# Substitutions in an antibody Fv against a DUF3237 protein

The target, a DUF3237 domain-containing protein from Nitrososphaerota: MGLGEKLFEEVGKITNFKVVKVHPLEGITTEISFASDVRGIGRFPSGKNLASGTMTRYPHGIIDATWQGTLTTENDEQFVWWSHEKGKVLQGGKINGLNIVTGFTNSQNLSWMNTLIIVVELAASVNSDEFCAVAYEWSEKDG

The starting Fv: VH: QVQLQESGPGLVKPSQTLSLTCSFSGFSLDEKNIAVGWIRQPSGKGLEWLAYIAWDGGKRYNPSLKSRLTISKDTSKNQVSLKITSVTAADTAVYFCARALAWYFDYWGQGTLVTVSS VL: DIQMTQSTSSLSASVGDRVTITCRASQRIILYLAWYQQKPGKAVKLLIYYALILESGVPSRFSGSGSGTDYTLTISSLQQEDFATYFCQQFKSLPLTFGQGTKLEIK

This is the structural model for those sequences.
Amino acid sequence: MGLGEKLFEEVGKITNFKVVKVHPLEGITTEISFASDVRGIGRFPSGKNLASGTMTRYPHGIIDATWQGTLTTENDEQFVWWSHEKGKVLQGGKINGLNIVTGFTNSQNLSWMNTLIIVVELAASVNSDEFCAVAYEWSEKDG
Amino acid sequence: QVQLQESGPGLVKPSQTLSLTCSFSGFSLDEKNIAVGWIRQPSGKGLEWLAYIAWDGGKRYNPSLKSRLTISKDTSKNQVSLKITSVTAADTAVYFCARALAWYFDYWGQGTLVTVSS
Amino acid sequence: DIQMTQSTSSLSASVGDRVTITCRASQRIILYLAWYQQKPGKAVKLLIYYALILESGVPSRFSGSGSGTDYTLTISSLQQEDFATYFCQQFKSLPLTFGQGTKLEIK
């Protein structure tokens, strides 16, 4: 168990949001869309991400979210992906999140990605529509 | 472990060419999206980016010095070189090489002082 | 070209203080910002990249914040080894540019 190689870095922007549920004790649920630039490291491809998801922010500062998206690489290849997020709202309105991502591609060149488990560490702020992330391959330590 | 080390002449006369070498270990410059760059700092002043050279051989130069700079690499020796022509006293500085990921620099050398003086 | 401005060139503080260092870009840089620490005789050290992400091995008392054009490095409880010069750098576009630096000194 452990984080392996860094796979990519990402900077993105929320392109749409819609509050869909508000409860003073159960939190606030929002539907969110974003677009982002992915800079691949090593064999991971660079590209542009379009995604949407549903995020609940609980009153005690925990974030629960699910996301789905499409990475379009610089070579016009597609990797569709899905994730689950747990996050925290920290002092000063900082948001740190952890995503577990898997996906699929029909691209022969990228077929190695079909078995990846990707761990994404996300940073954002409640006061901004911008976010960044760094992603790692989840693998056994030493191998 | 990633390490970078600058070597240079120490002292250069005005109008001559300054030649610098960065020797590095712990990574290869043929890894995708890796680059090595040069940054200088005159005494008591800020940092000025000079150039970088990427894994694919792509080169970028600071436009303010572009006609005077030449960057090159020798991937088999894990070295990057920078030349600055027609130096003046304004080129007196500590020169750093650094590894770039996505245009930020995650590992730096300790720097080498170059003085331009008669 | 994107100019980076650190309006404070020198800042005095005591061990245990909370310290903030600011950096302003001449145009929006969308989190493409790094923070560096420089001590005399030592290699420059990356602290923060993409404005918000702490580099591995950097103590958790360091944090970055900001968006758009305005960015901040915070040291939550200053330690003796934190007295150094701090630079911001934008990496949104070439040429890469640095702030002038902020020297953090013992009060």
């Amino acid at each position: 168990m452990g984080l392996g190689e860094k796979l990519f870095e990402e900077v993105g922007k929320i392109t749409n949001f819609k509050v869909v549920k508000v409860h003073p004790l159960e939190g606030i649920t929002t539907e969110i869309s974003f677009a982002s630039d992915v800079r691949g490291i090593g064999r991971f491809p660079s590209g542009k991400n379009l995604a949407s998801g549903t995020m609940t922010r609980y009153p005690h500062g925990i974030i629960d979210a699910t996301w789905q998206g499409t990475l379009t690489t610089e070579n016009d290849e597609q990797f569709v992906w899905w994730s689950h997020e747990k996050g925290k709202v920290l002092q000063g309105g900082k948001i740190n999140g952890l995503n577990i991502v898997t996906g699929f591609t029909n691209s022969q060149n990228l077929s190695w990605m079909n078995t990846l488990i990707i761990v994404v560490e996300l940073a954002a702020s409640v006061n901004s529509d911008e976010f960044c992330a760094v992603a790692y391959e989840w693998s056994e330590k030493d191998g | 472990q990633v390490q970078l080390q600058e070597s240079g002449p120490g002292l250069v006369k005005p109008s001559q060419t300054l030649s610098l070498t960065c020797s590095f270990s712990g990574f290869s410059l043929d890894e995708k999206n890796i680059a090595v760059g040069w940054i200088r700092q005159p005494s008591g002043k800020g940092l000025e980016w000079l150039a970088y050279i990427a894994w694919d051989g792509g080169k970028r130069y600071n436009p303010s010095l572009k006609s005077r700079l030449t960057i090159s690499k020798d991937t088999s020796k894990n070295q990057v070189s920078l030349k600055i022509t027609s130096v003046t006293a304004a080129d007196t500085a500590v020169y750093f090489c650094a590894r770039a990921l996505a245009w930020y620099f995650d590992y730096w050398g300790q720097g080498t002082l170059v003085t331009v003086s008669s | 070209d994107i100019q980076m401005t650190q309006s404070t060139s020198s800042l005095s503080a005591s061990v245990g203080d909370r310290v903030t260092i600011t950096c302003r870009a001449s145009q929006r840089i969308i989190l493409y910002l790094a923070w560096y620490q420089q001590k005399p005789g030592k290699a420059v050290k990356l602290l923060i990249y993409y404005a918000l992400i702490l580099e591995s091995g950097v103590p958790s008392r360091f944090s970055g914040s900001g968006s758009g054009t305005d960015y901040t490095l915070t040291i939550s409880s200053l330690q003796q080894e934190d007295f150094a010069t701090y630079f911001c750098q934008q990496f949104k576009s070439l040429p890469l540019t640095f702030g002038q630096g902020t020297k953090l000194e013992i009060k």

The site spans target strands bearing E9, V11, R39 and E130 to V134, plus the loop at I41 and G42. The heavy chain meets that loop and R39, the light chain covers V11 and the surface around C132, and both reach E9.

Binder residues carry H: or L:, target residues have no prefix, and numbering is sequential along each chain. All structures and outcomes come from a prediction model, and nothing has been measured.

## Candidate 1: H:N33M, H:Y104S, L:R28G, L:L52V

Initially, H:N33 hydrogen-bonds to the G40 backbone and H:Y104 to E9, L:R28 forms a salt bridge with E130, and L:L52 rests on A123, A124 and C132. The computed result is weaker binding, so the start remains the working design. The variant cannot be placed reliably. Losing polar partners is a plausible cause, but no single substitution can be blamed.

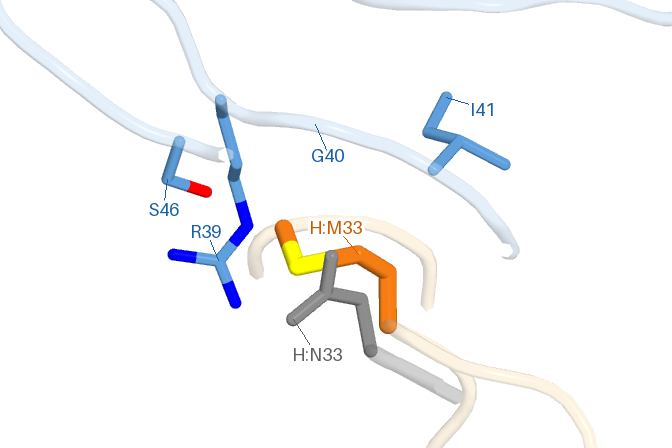
H:N33M overlaid on the earlier pose near R39, G40 and I41, with the old side chain gray, the new one orange and target residues blue. In every panel, a dashed line is a polar contact in that particular model; only those that persist from model to model count as bonds in the text.

## Candidate 2: L:I30F, L:Y49W, L:Y50L, L:L52W

L:I30 touches E130, L:Y49 touches V134, and L:L52 covers A123, A124 and C132. L:Y50 hydrogen-bonds to E9 and lies against V11 and C132. The prediction is that binding is down, and the set is dropped. With the pose uncertain, crowding and the missing tyrosine hydroxyl are only possible explanations.

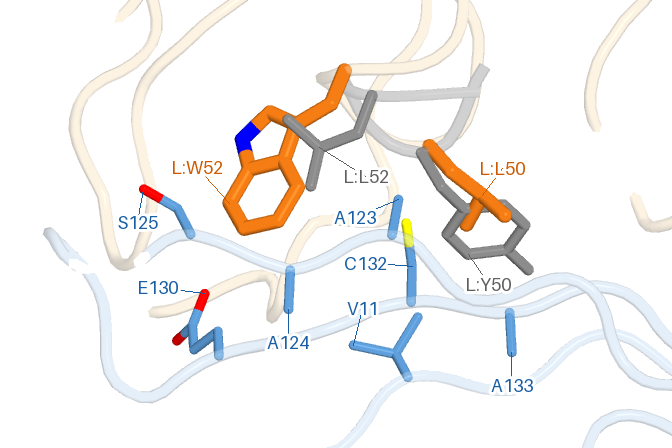
L:L52W and L:Y50L with V11, A123, A124 and C132.

## Candidate 3: H:A102N

H:A102, in CDR-H3, sits against R39. The substitution is modelled as strongly favorable and joins the working design. The asparagine stays against R39, bonds to it through the binder backbone, and adds a hydrogen bond to E9, while L:L52 loses touch with A124. An amide can donate to a carboxylate as a methyl cannot, which probably explains much of the gain.

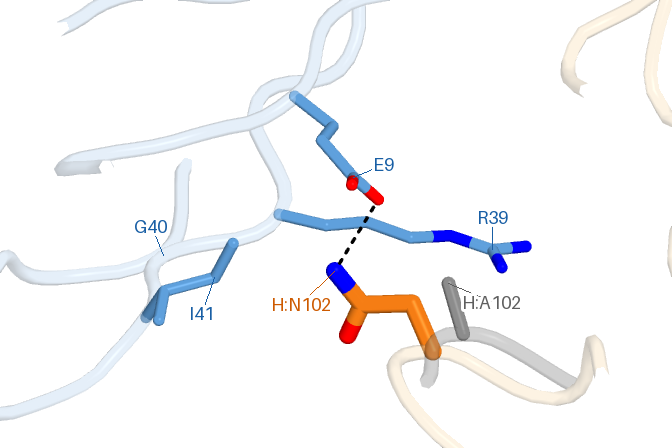
H:A102N with E9, R39, G40 and I41.

## Candidate 4: L:I53M

L:I53, in CDR-L2, contacts C132. Predicted binding by the variant resembles that of the working design, so isoleucine stays. The longer methionine also reaches E121 and V134, but ordering a flexible side chain may cost what the extra contact earns.

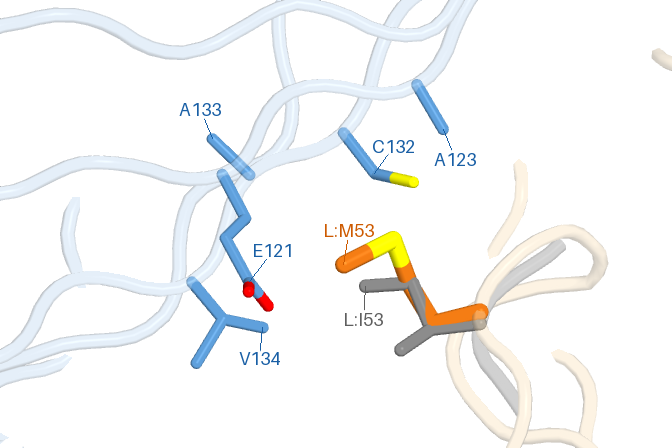
L:I53M with E121, C132 and V134.

## Candidate 5: L:I30S

In the working design, L:I30 of CDR-L1 lies against V11 and E130. When serine is introduced, predicted binding improves, and it is carried forward. L:S30 gives up that packing and hydrogen-bonds to E130. A small hydroxyl is probably a better neighbor for the carboxylate than a branched hydrocarbon.

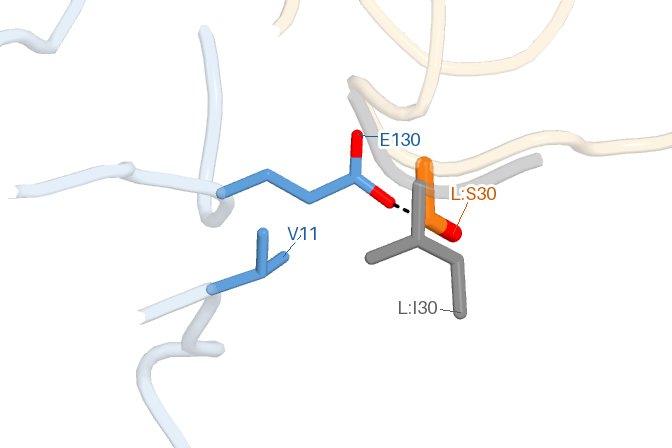
L:I30S with V11 and E130.

## Candidate 6: H:Y104N

H:Y104, in CDR-H3, both leans on E9 and hydrogen-bonds to it. The substitution yields a binder expected to grip less firmly, so tyrosine is retained. Asparagine only grazes E9. It has hydrogen-bond donors, but from this position it seems too short to deliver them.

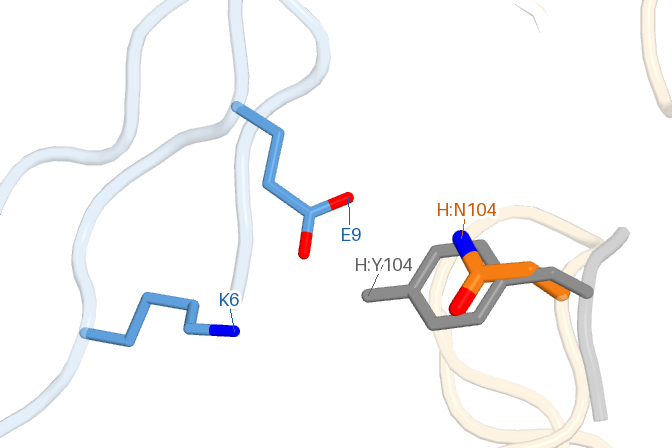
H:Y104N with K6 and E9.

## Candidate 7: H:K32N

H:K32, in CDR-H1, lies on G42 and hydrogen-bonds to its backbone. Computed binding is essentially unaltered, and lysine stays. Asparagine makes the same contacts, suggesting that this loop needs a polar partner more than a positive charge.

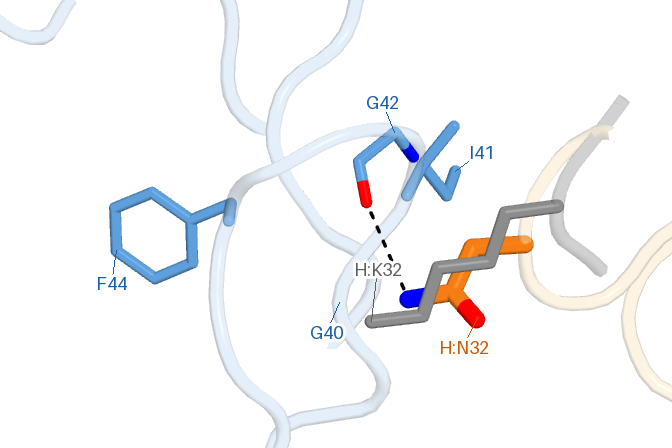
H:K32N with G40, I41, G42 and F44.

## Candidate 8: L:Y32R

The ring of L:Y32, in CDR-L1, rests against V11 and R39. Here the prediction has binding down, and the working design is unchanged. Arginine keeps the V11 contact and forms a salt bridge with D37, while H:N102 gains a hydrogen bond to R39 and L:I53 reaches V134. These gains are perhaps outweighed by replacing the ring beside R39 with another positive charge.

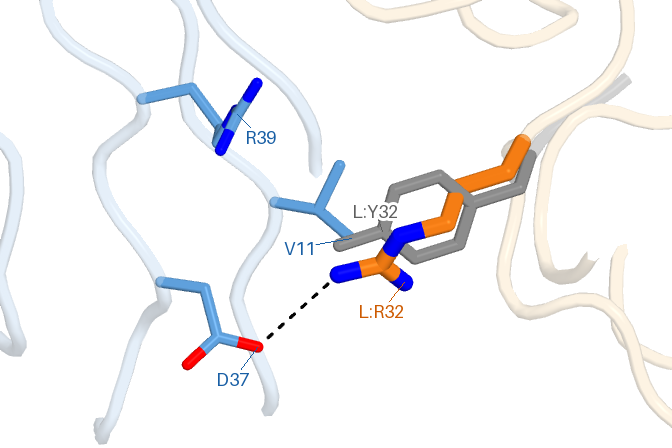
L:Y32R with V11, D37 and R39.

## Candidate 9: H:K32R, H:L101Y, L:S30R, L:Y50R

H:K32 bonds to the G42 backbone, H:L101 touches I41, and L:S30 and L:Y50 bond to E130 and E9, respectively. The combination is modelled as strongly unfavorable and is discarded. No dependable pose emerges. Long or bulky replacements may disrupt closely fitted contacts even beside acidic residues, but their effects cannot be separated.

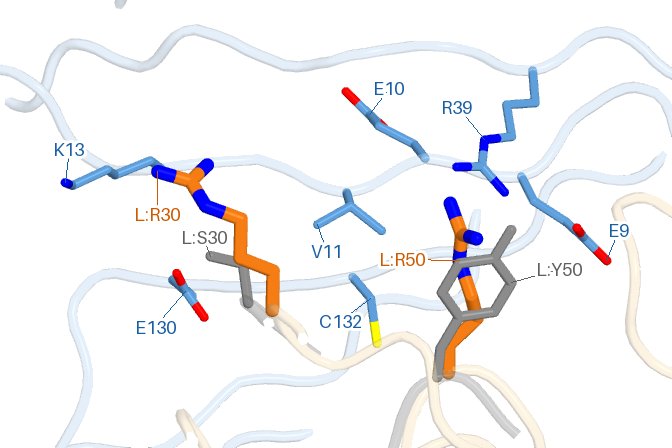
L:Y50R and L:S30R with E9, V11, R39, E130 and C132.

## Candidate 10: L:I53M

L:I53 still contacts C132, and the substitution is now made with L:S30 present. Predicted binding again resembles that of the working design, which keeps isoleucine. Methionine spreads over E121, C132, A133 and V134, so wider coverage alone appears to bring little here.

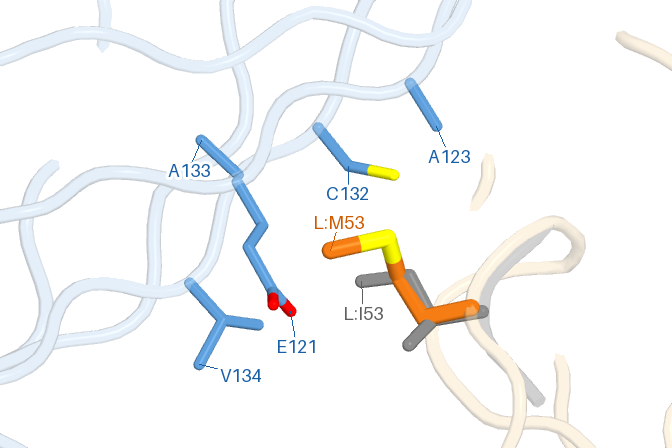
L:I53M with E121, C132, A133 and V134.

## Candidate 11: H:N33G

By now H:N33, in CDR-H1, only brushes G40, I41 and G42. With glycine introduced, modelled binding holds steady, and the substitution is not adopted. Glycine makes no persistent contact, implying that the asparagine contributes little in this background.

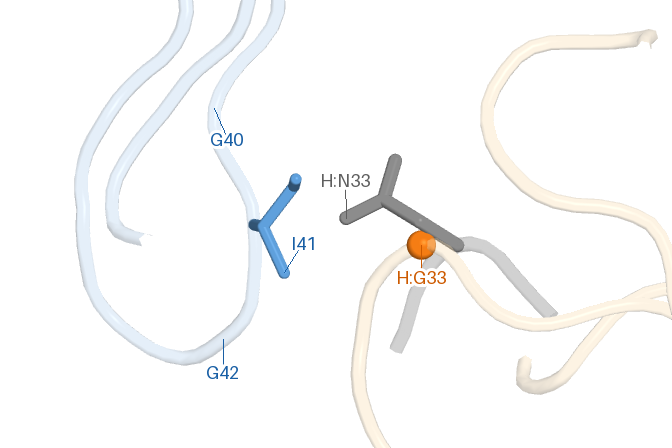
H:N33G with G40, I41 and G42.

## Candidate 12: L:L52W

L:L52, in CDR-L2, covers the small side chains of A123, A124 and C132. Tryptophan yields a binder expected to grip about as firmly, so leucine remains. The indole keeps those contacts and extends to E130. The patch apparently accepts extra bulk without rewarding it.

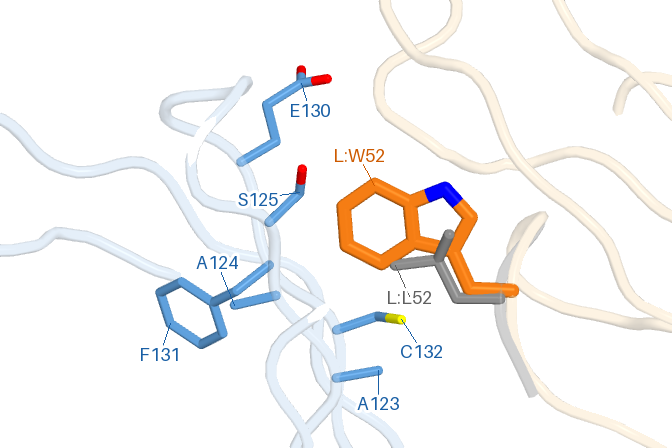
L:L52W with A123, A124, E130 and C132.

## Candidate 13: L:L52D

The same leucine over A123, A124 and C132 now becomes aspartate. Computed binding is much weaker, and leucine is kept. Aspartate makes only glancing contact with K94, A123 and C132, and L:L31 comes away from C132. The likely trouble is a short, charged group on a nonpolar patch, where it sheds water with little in return.

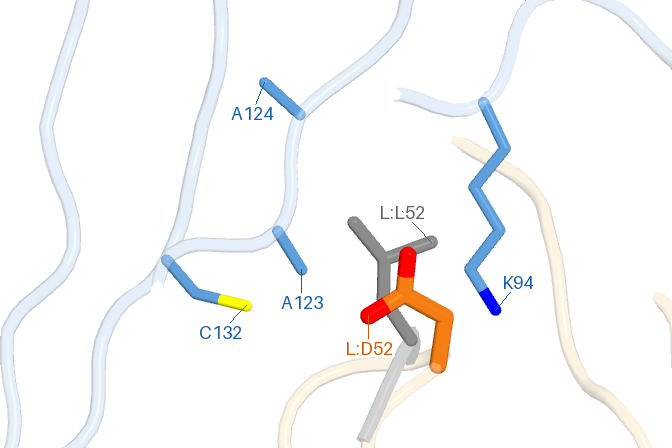
L:L52D with K94, A123, A124 and C132.

## Candidate 14: H:N33H, H:Y104N, L:L52F, L:F91Q

H:N33 skims G40 to G42, H:Y104 bonds to E9, L:L52 covers its nonpolar patch, and L:F91 of CDR-L3 just reaches R39. The prediction puts binding sharply down, and none of these is kept.

Histidine bonds to the G40 backbone and contacts I41, while L:Y49 and L:Y50 gain hydrogen bonds to K6 and R39. However, H:N104 scarcely reaches E9, phenylalanine misses A124, and glutamine remains marginal at R39. L:L31 also loses C132, and the L:G68 backbone loses its bond to E130. H:Y104N, unfavorable alone, probably accounts for part of the decline.

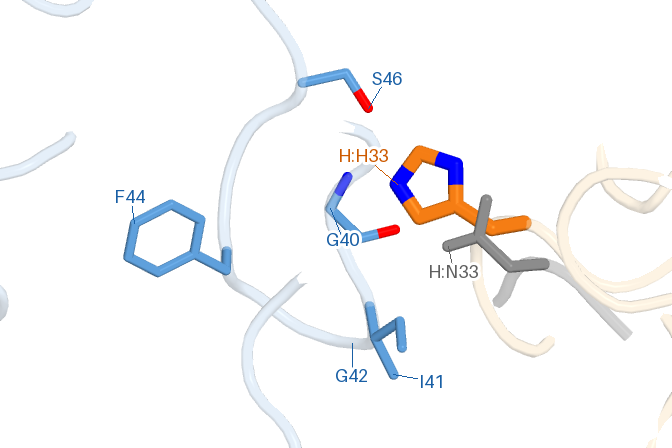
H:N33H with G40, I41 and G42.

## Candidate 15: L:Y32E

Glutamate replaces the tyrosine lying against V11 and R39. The modelled effect is about neutral, so tyrosine stays. L:E32 forms a salt bridge with R39 but leaves V11. R39 gains a hydrogen bond from L:Y50 and loses the one to the H:N102 backbone. Charge pairing seems roughly to repay the lost packing.

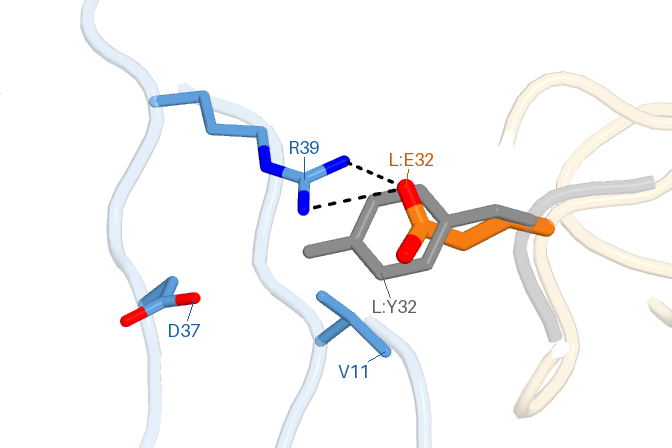
L:Y32E with V11, D37 and R39.

## Candidate 16: H:E31I, H:W103D, L:Y32R, L:I53M

H:E31 and H:W103 have no lasting target contact, L:Y32 rests on V11 and R39, and L:I53 touches C132. Predicted binding by this variant surpasses that of the working design, and all four substitutions are adopted.

H:I31 grazes G42, and H:D103 makes no persistent contact. L:R32 touches V11 and pairs with D37, while L:M53 spans E121, C132 and V134. Elsewhere, H:K32 gains contact with G40, the L:G64 backbone bonds to K94, and H:N102 loses its backbone bond to R39. Alone, L:Y32R is unfavorable and L:I53M neutral, so the gain may involve the heavy-chain substitutions or the combination. The contacts do not settle which.

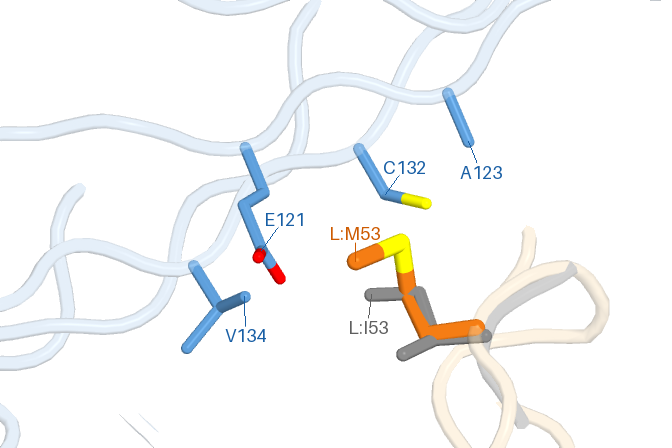
L:I53M with E121, A123, C132 and V134.

## The resulting design

Candidate 16 is the best overall and is predicted to bind far better than the start. It carries H:E31I, H:A102N, H:W103D, L:I30S, L:Y32R and L:I53M, and its interface is modelled with confidence.

Its sequence: VH: QVQLQESGPGLVKPSQTLSLTCSFSGFSLDIKNIAVGWIRQPSGKGLEWLAYIAWDGGKRYNPSLKSRLTISKDTSKNQVSLKITSVTAADTAVYFCARALNDYFDYWGQGTLVTVSS VL: DIQMTQSTSSLSASVGDRVTITCRASQRISLRLAWYQQKPGKAVKLLIYYALMLESGVPSRFSGSGSGTDYTLTISSLQQEDFATYFCQQFKSLPLTFGQGTKLEIK

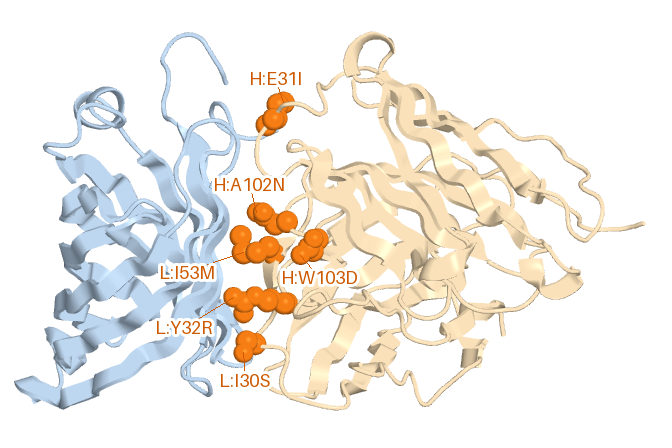
The whole complex, with the target pale blue, the binder pale orange and side chains that differ from the start as orange spheres.

## What this target wants

The predictions favor neutral hydrogen-bond donors of suitable length at the target's glutamates. E9 is met by asparagine at H:102 and tyrosines at H:104 and L:50, and E130 by serine at L:30, alongside the L:R28 salt bridge.

Around C132 they favor nonpolar cover, with leucine or tryptophan at L:52 and isoleucine or methionine at L:53. The G42 loop appears more forgiving, accepting lysine or asparagine at H:32 and even glycine at H:33. At L:32, tyrosine and glutamate fare alike beside R39, whereas arginine appears in an improved design only together with H:E31I, H:W103D and L:I53M.

The predictions argue against aspartate at L:52, a short side chain at H:104, arginine alone at L:32, and replacing several established polar contacts at once. An added salt bridge or a broader contact does not by itself mean tighter predicted binding.